# Mutating a nanobody against an ArsR-type domain protein

The target is an HTH arsR-type domain-containing protein from Bacillaceae, possibly one domain of it: MVNLYKLLADPTRKKILSLTAKREYTQKELVSSFDMSQPGIKKHIDMLIDEKLLLIRREGKYNYYRLNQSLFEKEAIQAKKEINHILKSKLDRLNDFLEEE

The starting nanobody, numbered sequentially rather than by an antibody scheme: QVQLVESGGGSVQAGGSLRLSCAASGNILSFATMGWFRQAPGKEREGVAALTTPYGSTYYADSVKGRFTVSLDNAKNTVYLQMNSLKPEDTALYYCAAGLLYDAGRPLPPDEYDYWGQGTQVTVSA

Predicted structure:
Amino acid sequence: MVNLYKLLADPTRKKILSLTAKREYTQKELVSSFDMSQPGIKKHIDMLIDEKLLLIRREGKYNYYRLNQSLFEKEAIQAKKEINHILKSKLDRLNDFLEEE
Amino acid sequence: QVQLVESGGGSVQAGGSLRLSCAASGNILSFATMGWFRQAPGKEREGVAALTTPYGSTYYADSVKGRFTVSLDNAKNTVYLQMNSLKPEDTALYYCAAGLLYDAGRPLPPDEYDYWGQGTQVTVSA
């Protein structure tokens, strides 16, 4: 299962996700979007690939990366549900307290 | 966890038709490609058909061109393989596969697909 919290904790990965949500990018284009070395960007791309958040179109010697939008949306909904569950738990305890009157 | 479940296999006489289904537990638009493979006893697994998502470009092995059609139903989260004019040499265990990579220059080999179903048997009698 994708750990969206870990992936979004890093600003570089957040920007890669944001860029690839708009269109396909090559690794060279992604590198040029950051003040960072090509091996540094490659590491972040590989982490996103390992979590299946990038889809890849290979054409000749180039890979074109795009956001796995369906998976990202699914994981974002799941993360929102987890946060809401935590908040509901606190509200339920408050409601229980108020009902003891 | 992605699960792929094939169905629609069975026995048929030569010249007959079958439609295989591959139901995915997740959204199939989360993959770059969906493929059908087959493996006959004693042979290597071979690619039969594939399609890209979301654009729907298709590939067919030469041995099945004109007879087989791969298609996608986004609403049912299902990929189909329509098999017409079946021949005894089409007899095999048929597998559905899904991948996060699409290669515009060649069909992907089995080891470049990320998820596999357990297969459905197709038997074509003379």

All structures and changes in binding described here were predicted, not measured.

## Step 1: T52S

T52S, in CDR2, produced tighter predicted binding. Neither Thr52 nor Ser52 kept a steady contact with the target, but their neighbours changed. The binder's Thr53 lost its backbone hydrogen bond to target Arg66, while the binder's Tyr55 gained a hydrogen bond to target Glu24 and packed against Glu24 and Arg57. Removing a methyl group may have let the loop settle differently. T52S was carried forward.

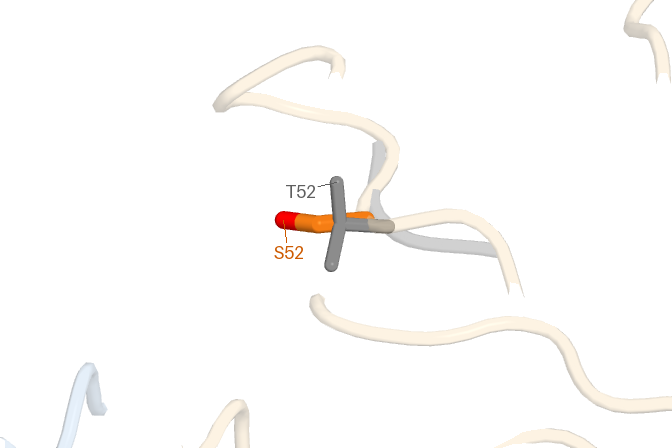
T52S, with no target residue near enough to draw; in the close-ups the old side chain is gray, the new one orange and target residues blue. Throughout, dashed lines are the polar contacts of just the one model drawn; the text follows the consensus of the predictions, so the two can differ.

## Step 2: G105D

When G105D was introduced into the running best, predicted binding improved. Gly105, in CDR3, had only grazed target Arg58, whereas Asp105 hydrogen-bonded to the backbone of Gly60 in a target loop. A carboxylate is a good acceptor for a backbone NH, so the new side chain probably supplied an extra anchor. G105D joined T52S in the running best.

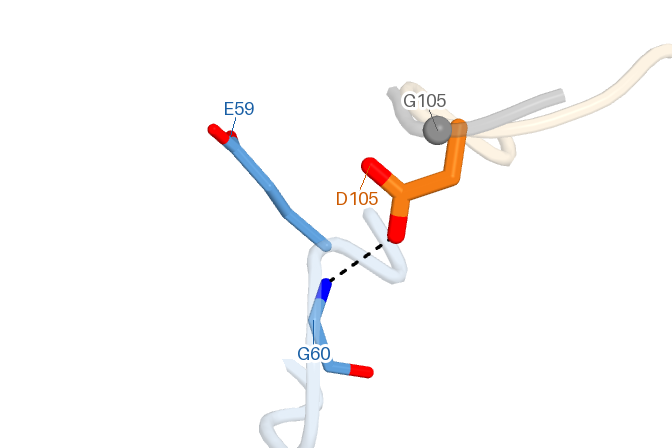
G105D beside target Glu59 and Gly60.

## Step 3: P109S

With P109S, predicted binding went down sharply, and the binder could not be placed reliably on the target. Pro109, in CDR3, had made no lasting target contact, so lost contacts offered no explanation. Proline restricts the backbone, and it may have held this long loop in shape. Pro109 stayed.

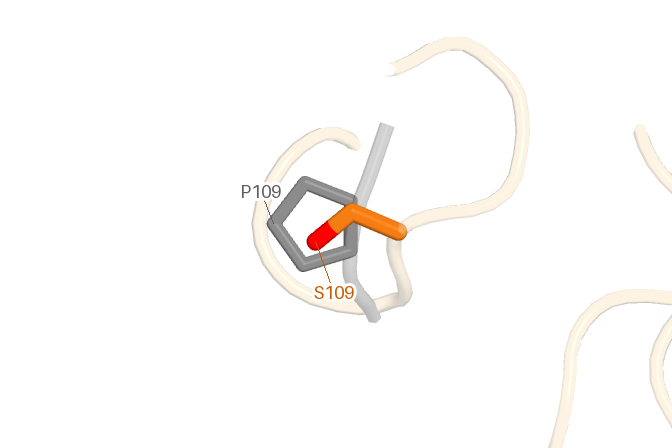
P109S laid onto the earlier design's pose, with no target residue close enough to show.

## Step 4: D103F

D103F produced much weaker predicted binding. Asp103, in CDR3, had both packed against target Arg58 and formed a salt bridge with it. Phe103 kept only the packing, and the bridge from the binder's Glu112 to Arg58 also disappeared. An aromatic ring apparently could not replace the charge pairing around this arginine, and the mutation was dropped.

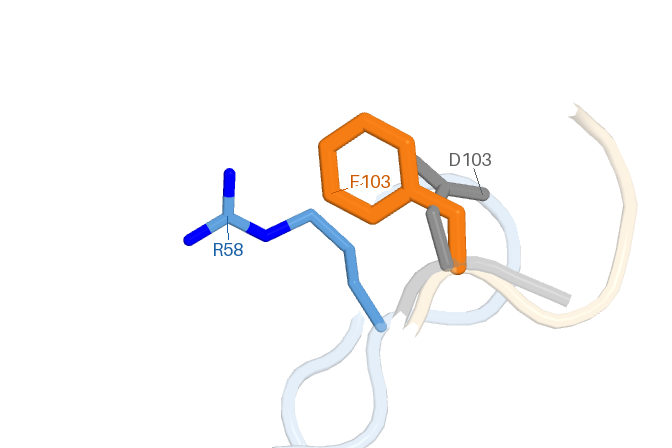
D103F next to target Arg58.

## Step 5: Y115E

When Y115E was introduced, predicted binding held about steady. Tyr115, in CDR3, had packed against target Lys52, and Glu115 formed a salt bridge with it instead. Lysine offers both a hydrocarbon stem and a charged tip, and the two ways of engaging it seemed of similar value here. The running best kept Tyr115.

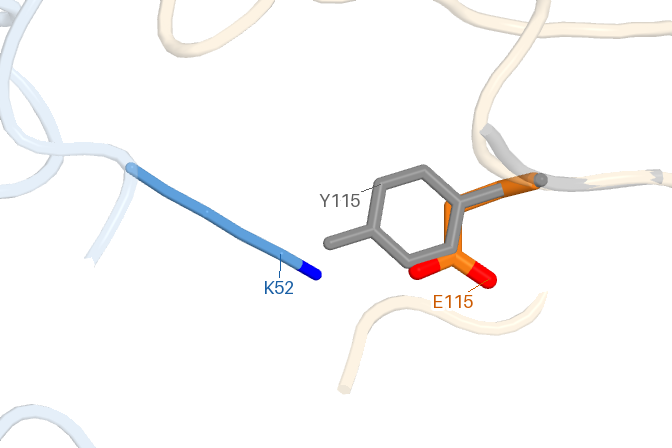
Y115E with target Lys52.

## Step 6: L29Y

With L29Y, in CDR1, predicted binding stayed roughly where it was. Leu29 and Tyr29 both merely brushed target Leu55, Asn68 and Ser70, so the ring found no new purchase. The binder's Tyr115 came away from target Lys52 at no evident cost. L29Y was not adopted.

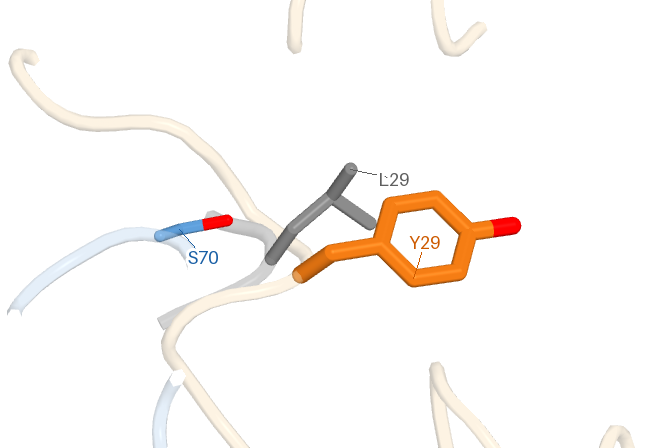
L29Y near target Ser70.

## Step 7: R106E

R106E produced far weaker predicted binding, with no dependable binding pose. Arg106, in CDR3, had sat close to the like charge of target Arg58, so a charge reversal might have been expected to help. The target contacts did not explain the loss. One possibility was that Arg106 balanced the binder's nearby Asp103, Asp105 and Glu112, and that another acid unsettled the loop. Arg106 was retained.

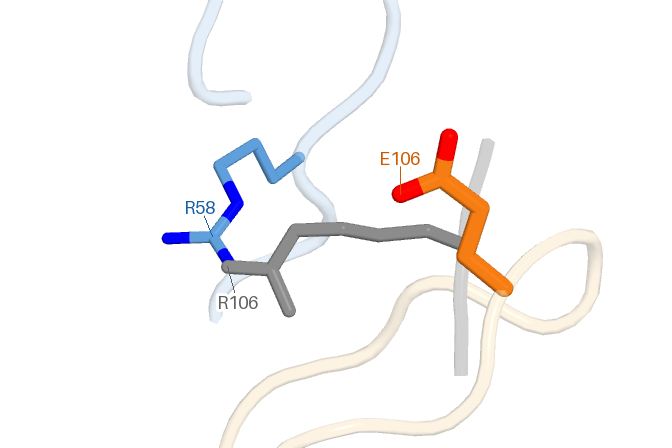
R106E laid onto the earlier design's pose, alongside target Arg58.

## Step 8: E112Y

When E112Y was introduced, predicted binding declined steeply. Glu112, in CDR3, had formed a salt bridge with target Arg58, which the neutral Tyr112 hardly reached. As in step 4, this suggested that the arginine was better served by a carboxylate than by a ring. The mutation was discarded.

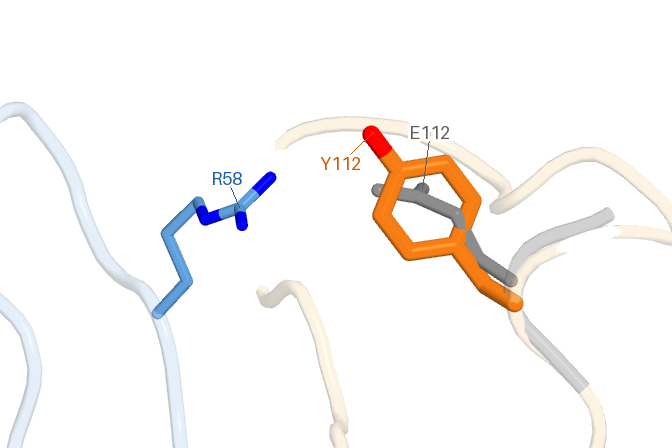
E112Y and target Arg58.

## Step 9: A104Y

With A104Y, predicted binding fell a long way, and the position of the binder became uncertain. Ala104, in CDR3, had made a backbone-to-backbone hydrogen bond with target Arg58 and packed against Glu59. With the main chains so close, there may have been too little room for tyrosine. Ala104 remained.

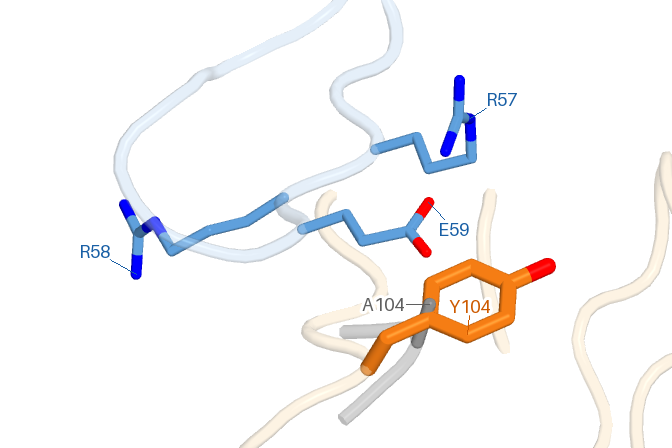
A104Y against target Arg57, Arg58 and Glu59.

## Step 10: L101I

L101I, in CDR3, left predicted binding essentially unaltered. Ile101 packed against target Ile56 and Arg58 as Leu101 had, consistent with a site that accepted either aliphatic shape. The salt bridge from the binder's Asp103 to Arg58 was lost, a caution against reading any single modelled contact as indispensable. The running best kept Leu101.

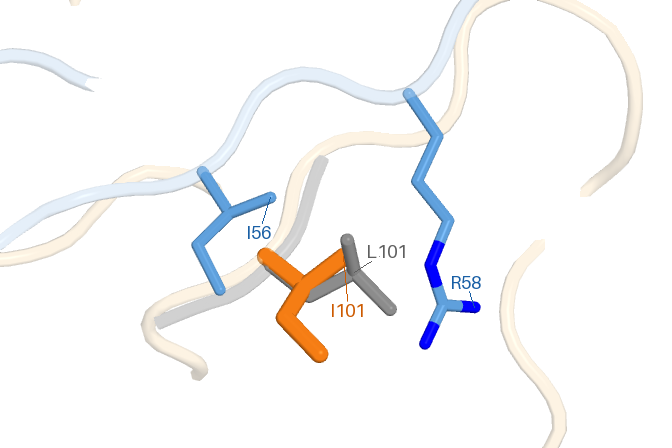
L101I with target Ile56 and Arg58.

## Step 11: Y102Q

When Y102Q was introduced, predicted binding declined heavily, and no trustworthy pose emerged. Tyr102, in CDR3, had paired its backbone with those of target Ile56 and Arg58 while packing against Arg57. Glutamine has the same backbone groups, so the loss pointed to the side chain, whose ring may have steadied the pairing by lying against the arginine. Tyr102 was kept.

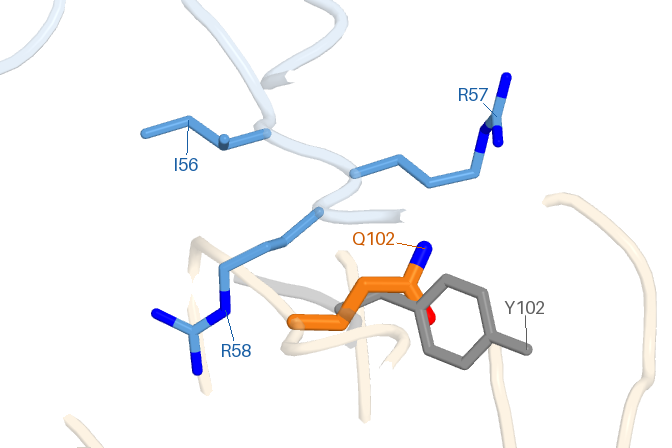
Y102Q laid onto the earlier design's pose, by target Ile56, Arg57 and Arg58.

## Step 12: Y55L

With Y55L, predicted binding went down sharply, and the model of the complex became unreliable. In the running best, Tyr55 of CDR2 hydrogen-bonded to target Glu24 and Arg66 and packed against both of them and Arg57. Leucine has neither a flat ring nor a polar group, which probably made it a poor match for this charged patch. It was rejected.

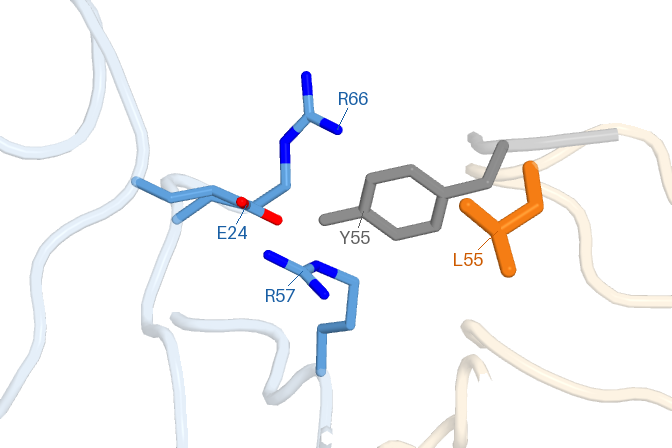
Y55L among target Glu24, Arg57 and Arg66.

## Step 13: Y55W

Y55W produced about the same predicted binding as the running best. The binder's Trp55 kept the hydrogen bond to target Glu24 and extended the packing to target Leu55 and Ile56. However, the hydrogen bond to Arg66 was lost, and the binder's Asp105 moved near the like charge of target Glu59. Gains and losses may have cancelled, with indole acting as another large ring bearing a donor. Tyr55 stayed.

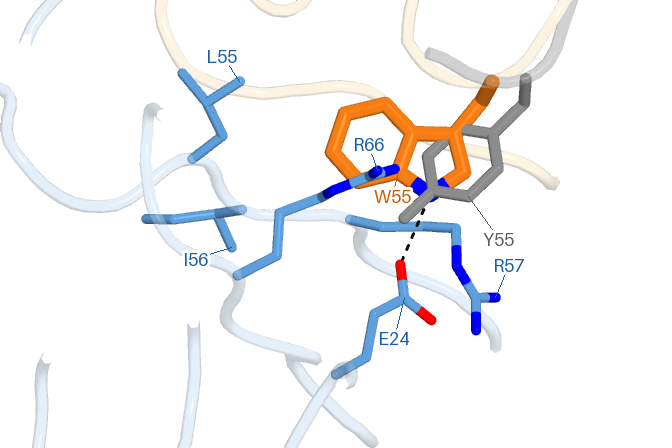
Y55W with target Glu24, Leu55, Ile56, Arg57 and Arg66.

## Step 14: F31Y

When F31Y was introduced into CDR1, predicted binding declined greatly. Phe31 had only skimmed target Leu55, whereas Tyr31 packed against Leu55, Asn68, Ser70 and Leu71. The binder's Ser30 traded its backbone hydrogen bond with target Asn68 for a hydrogen bond with Ser70, and the binder's Tyr55 lost its bond to target Glu24. Accommodating the hydroxyl seemed to displace interactions worth more than the added packing. F31Y was set aside.

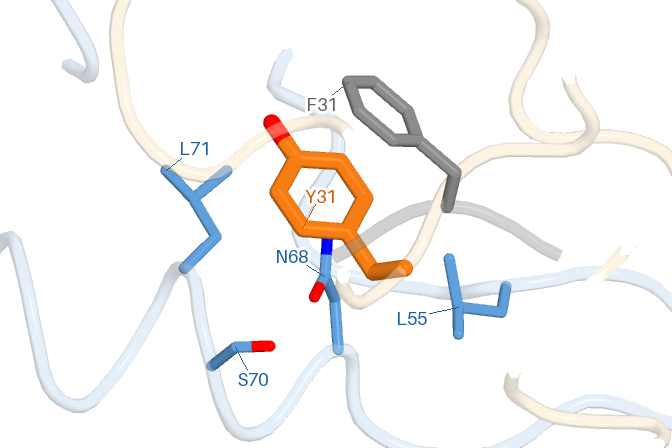
F31Y near target Leu55, Asn68, Ser70 and Leu71.

## Step 15: D103L

With D103L, predicted binding dropped steeply. Leu103 still packed against target Arg58, but the salt bridges from binder positions 103 and 112 were gone. The binder's Arg106 also moved away from Arg58, and its Tyr115 left target Lys52. Ring and aliphatic chain had now fared alike, suggesting that aspartate helped organize the charged cluster around Arg58. Asp103 was retained.

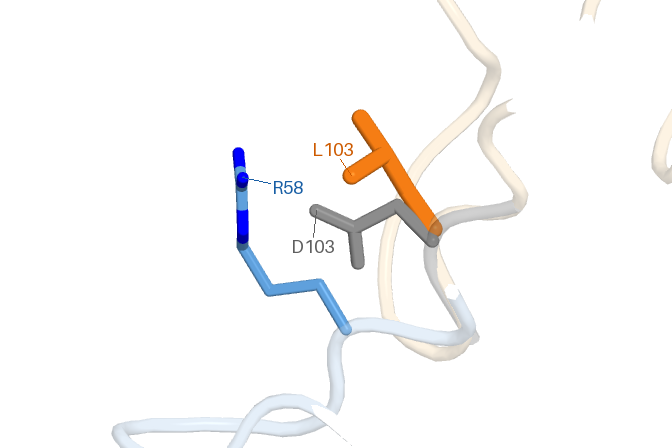
D103L beside target Arg58.

## Step 16: A32S

A32S, in CDR1, produced weaker predicted binding. Ala32 had lightly touched target Leu55 and Ile56. Ser32 instead hydrogen-bonded to target Arg66, against which the binder's Pro54 now packed. These additions did not account for the decline, although a hydroxyl near hydrophobic residues might cost more to strip of water than its bond repays. Ala32 stayed.

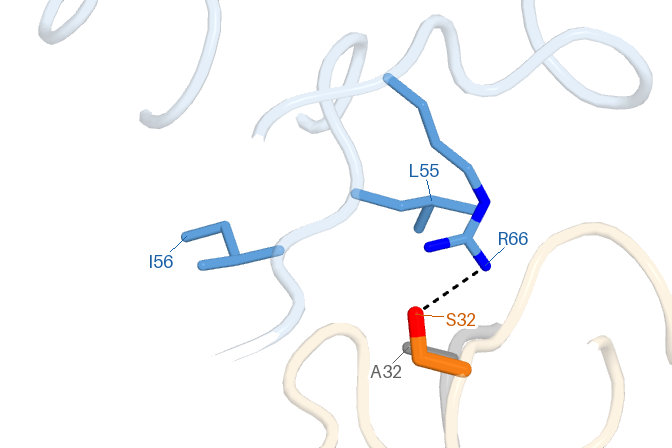
A32S with target Leu55, Ile56 and Arg66.

## Step 17: Y55K

When Y55K was introduced, predicted binding declined. The binder's Lys55 kept none of the tyrosine's hydrogen bonds or packing and lay near the positive charge of target Arg57, without pairing with Glu24. The binder's Tyr115 also lost contact with target Lys52. A flexible cation seemed ill suited to a site flanked by arginines, and it was not kept.

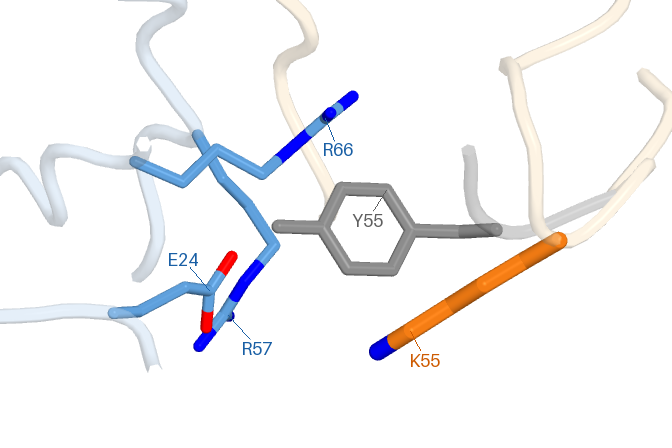
Y55K facing target Glu24, Arg57 and Arg66.

## Step 18: Y55H

With Y55H, predicted binding went down by a wide margin. The binder's His55 hydrogen-bonded to and packed against target Arg57, but lost Glu24 and Arg66. Its smaller ring probably could not span the patch as tyrosine and tryptophan did. The contacts left unclear why histidine fared worse than lysine. Tyr55 again remained.

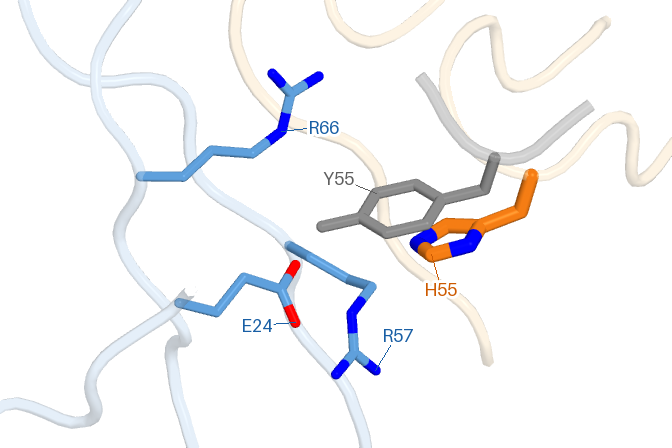
Y55H amid target Glu24, Arg57 and Arg66.

## Step 19: L100F

L100F, in CDR3, produced tighter predicted binding. Like Leu100, Phe100 packed against target Lys52 and Leu55 and made a backbone-to-backbone hydrogen bond with Ile56. Elsewhere the binder's Pro54 gained packing on target Leu55, its Asp105 approached the like charge of Glu59, and its Tyr115 left Lys52. The larger ring may have covered the same nonpolar surface more fully, though the contacts did not establish this. L100F was carried forward.

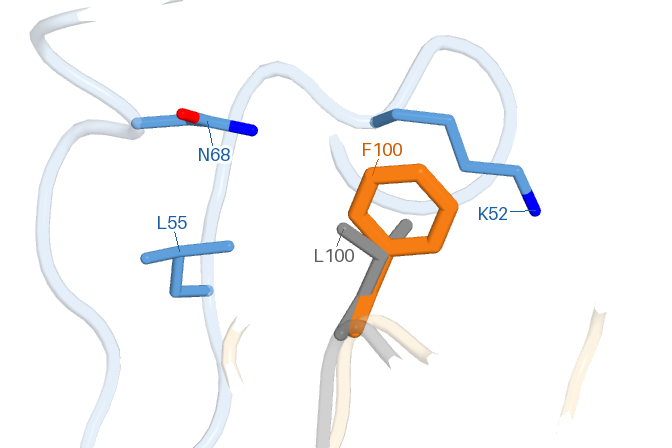
L100F with target Lys52, Leu55 and Asn68.

## The final design

The best design overall was T52S+G105D+L100F. It was predicted to bind far better than the starting nanobody, and its interface was modelled with confidence.

Its sequence: QVQLVESGGGSVQAGGSLRLSCAASGNILSFATMGWFRQAPGKEREGVAALSTPYGSTYYADSVKGRFTVSLDNAKNTVYLQMNSLKPEDTALYYCAAGFLYDADRPLPPDEYDYWGQGTQVTVSA

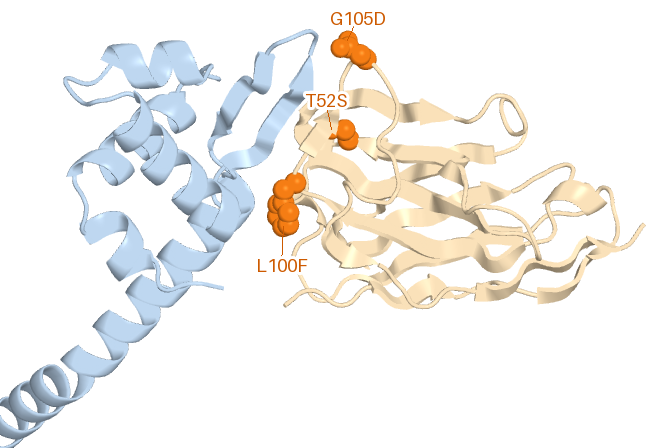
The whole final complex, with the target pale blue, the binder pale orange and side chains that differ from the start as orange spheres.

## What this target wants from a binder

The predictions favored a CDR3 running along the target strand from Leu55 to Glu59, with backbone hydrogen bonds from binder positions 100, 102 and 104. The preferred side chains were phenylalanine at 100, leucine or isoleucine at 101, tyrosine at 102 and a small alanine at 104. The binder's Asp103 and Glu112 supplied negative charge for target Arg58, and its Asp105 reached the backbone of Gly60. In the final model, the binder's Asp114 also formed a salt bridge with target Lys52.

In CDR2, the predictions favored serine at 52 and, at 55, a large aromatic that could hydrogen-bond to target Glu24 while packing against Arg57 and Arg66. The binder's Pro54 and Ala32 rested on target Leu55, and the backbone of its Ser30 bonded to target Asn68. Binder positions 29 and 115 tolerated the substitutions tried.

The predictions disfavored hydrophobic or aromatic replacements for the binder's acids at 103 and 112, bulk at 104, loss of the ring at 102, leucine, lysine or histidine at 55, and added hydroxyls at 31 and 32. They also favored keeping the binder's Pro109 and Arg106, which made no evidently helpful target contact but may have supported the loop that carried most of the interface.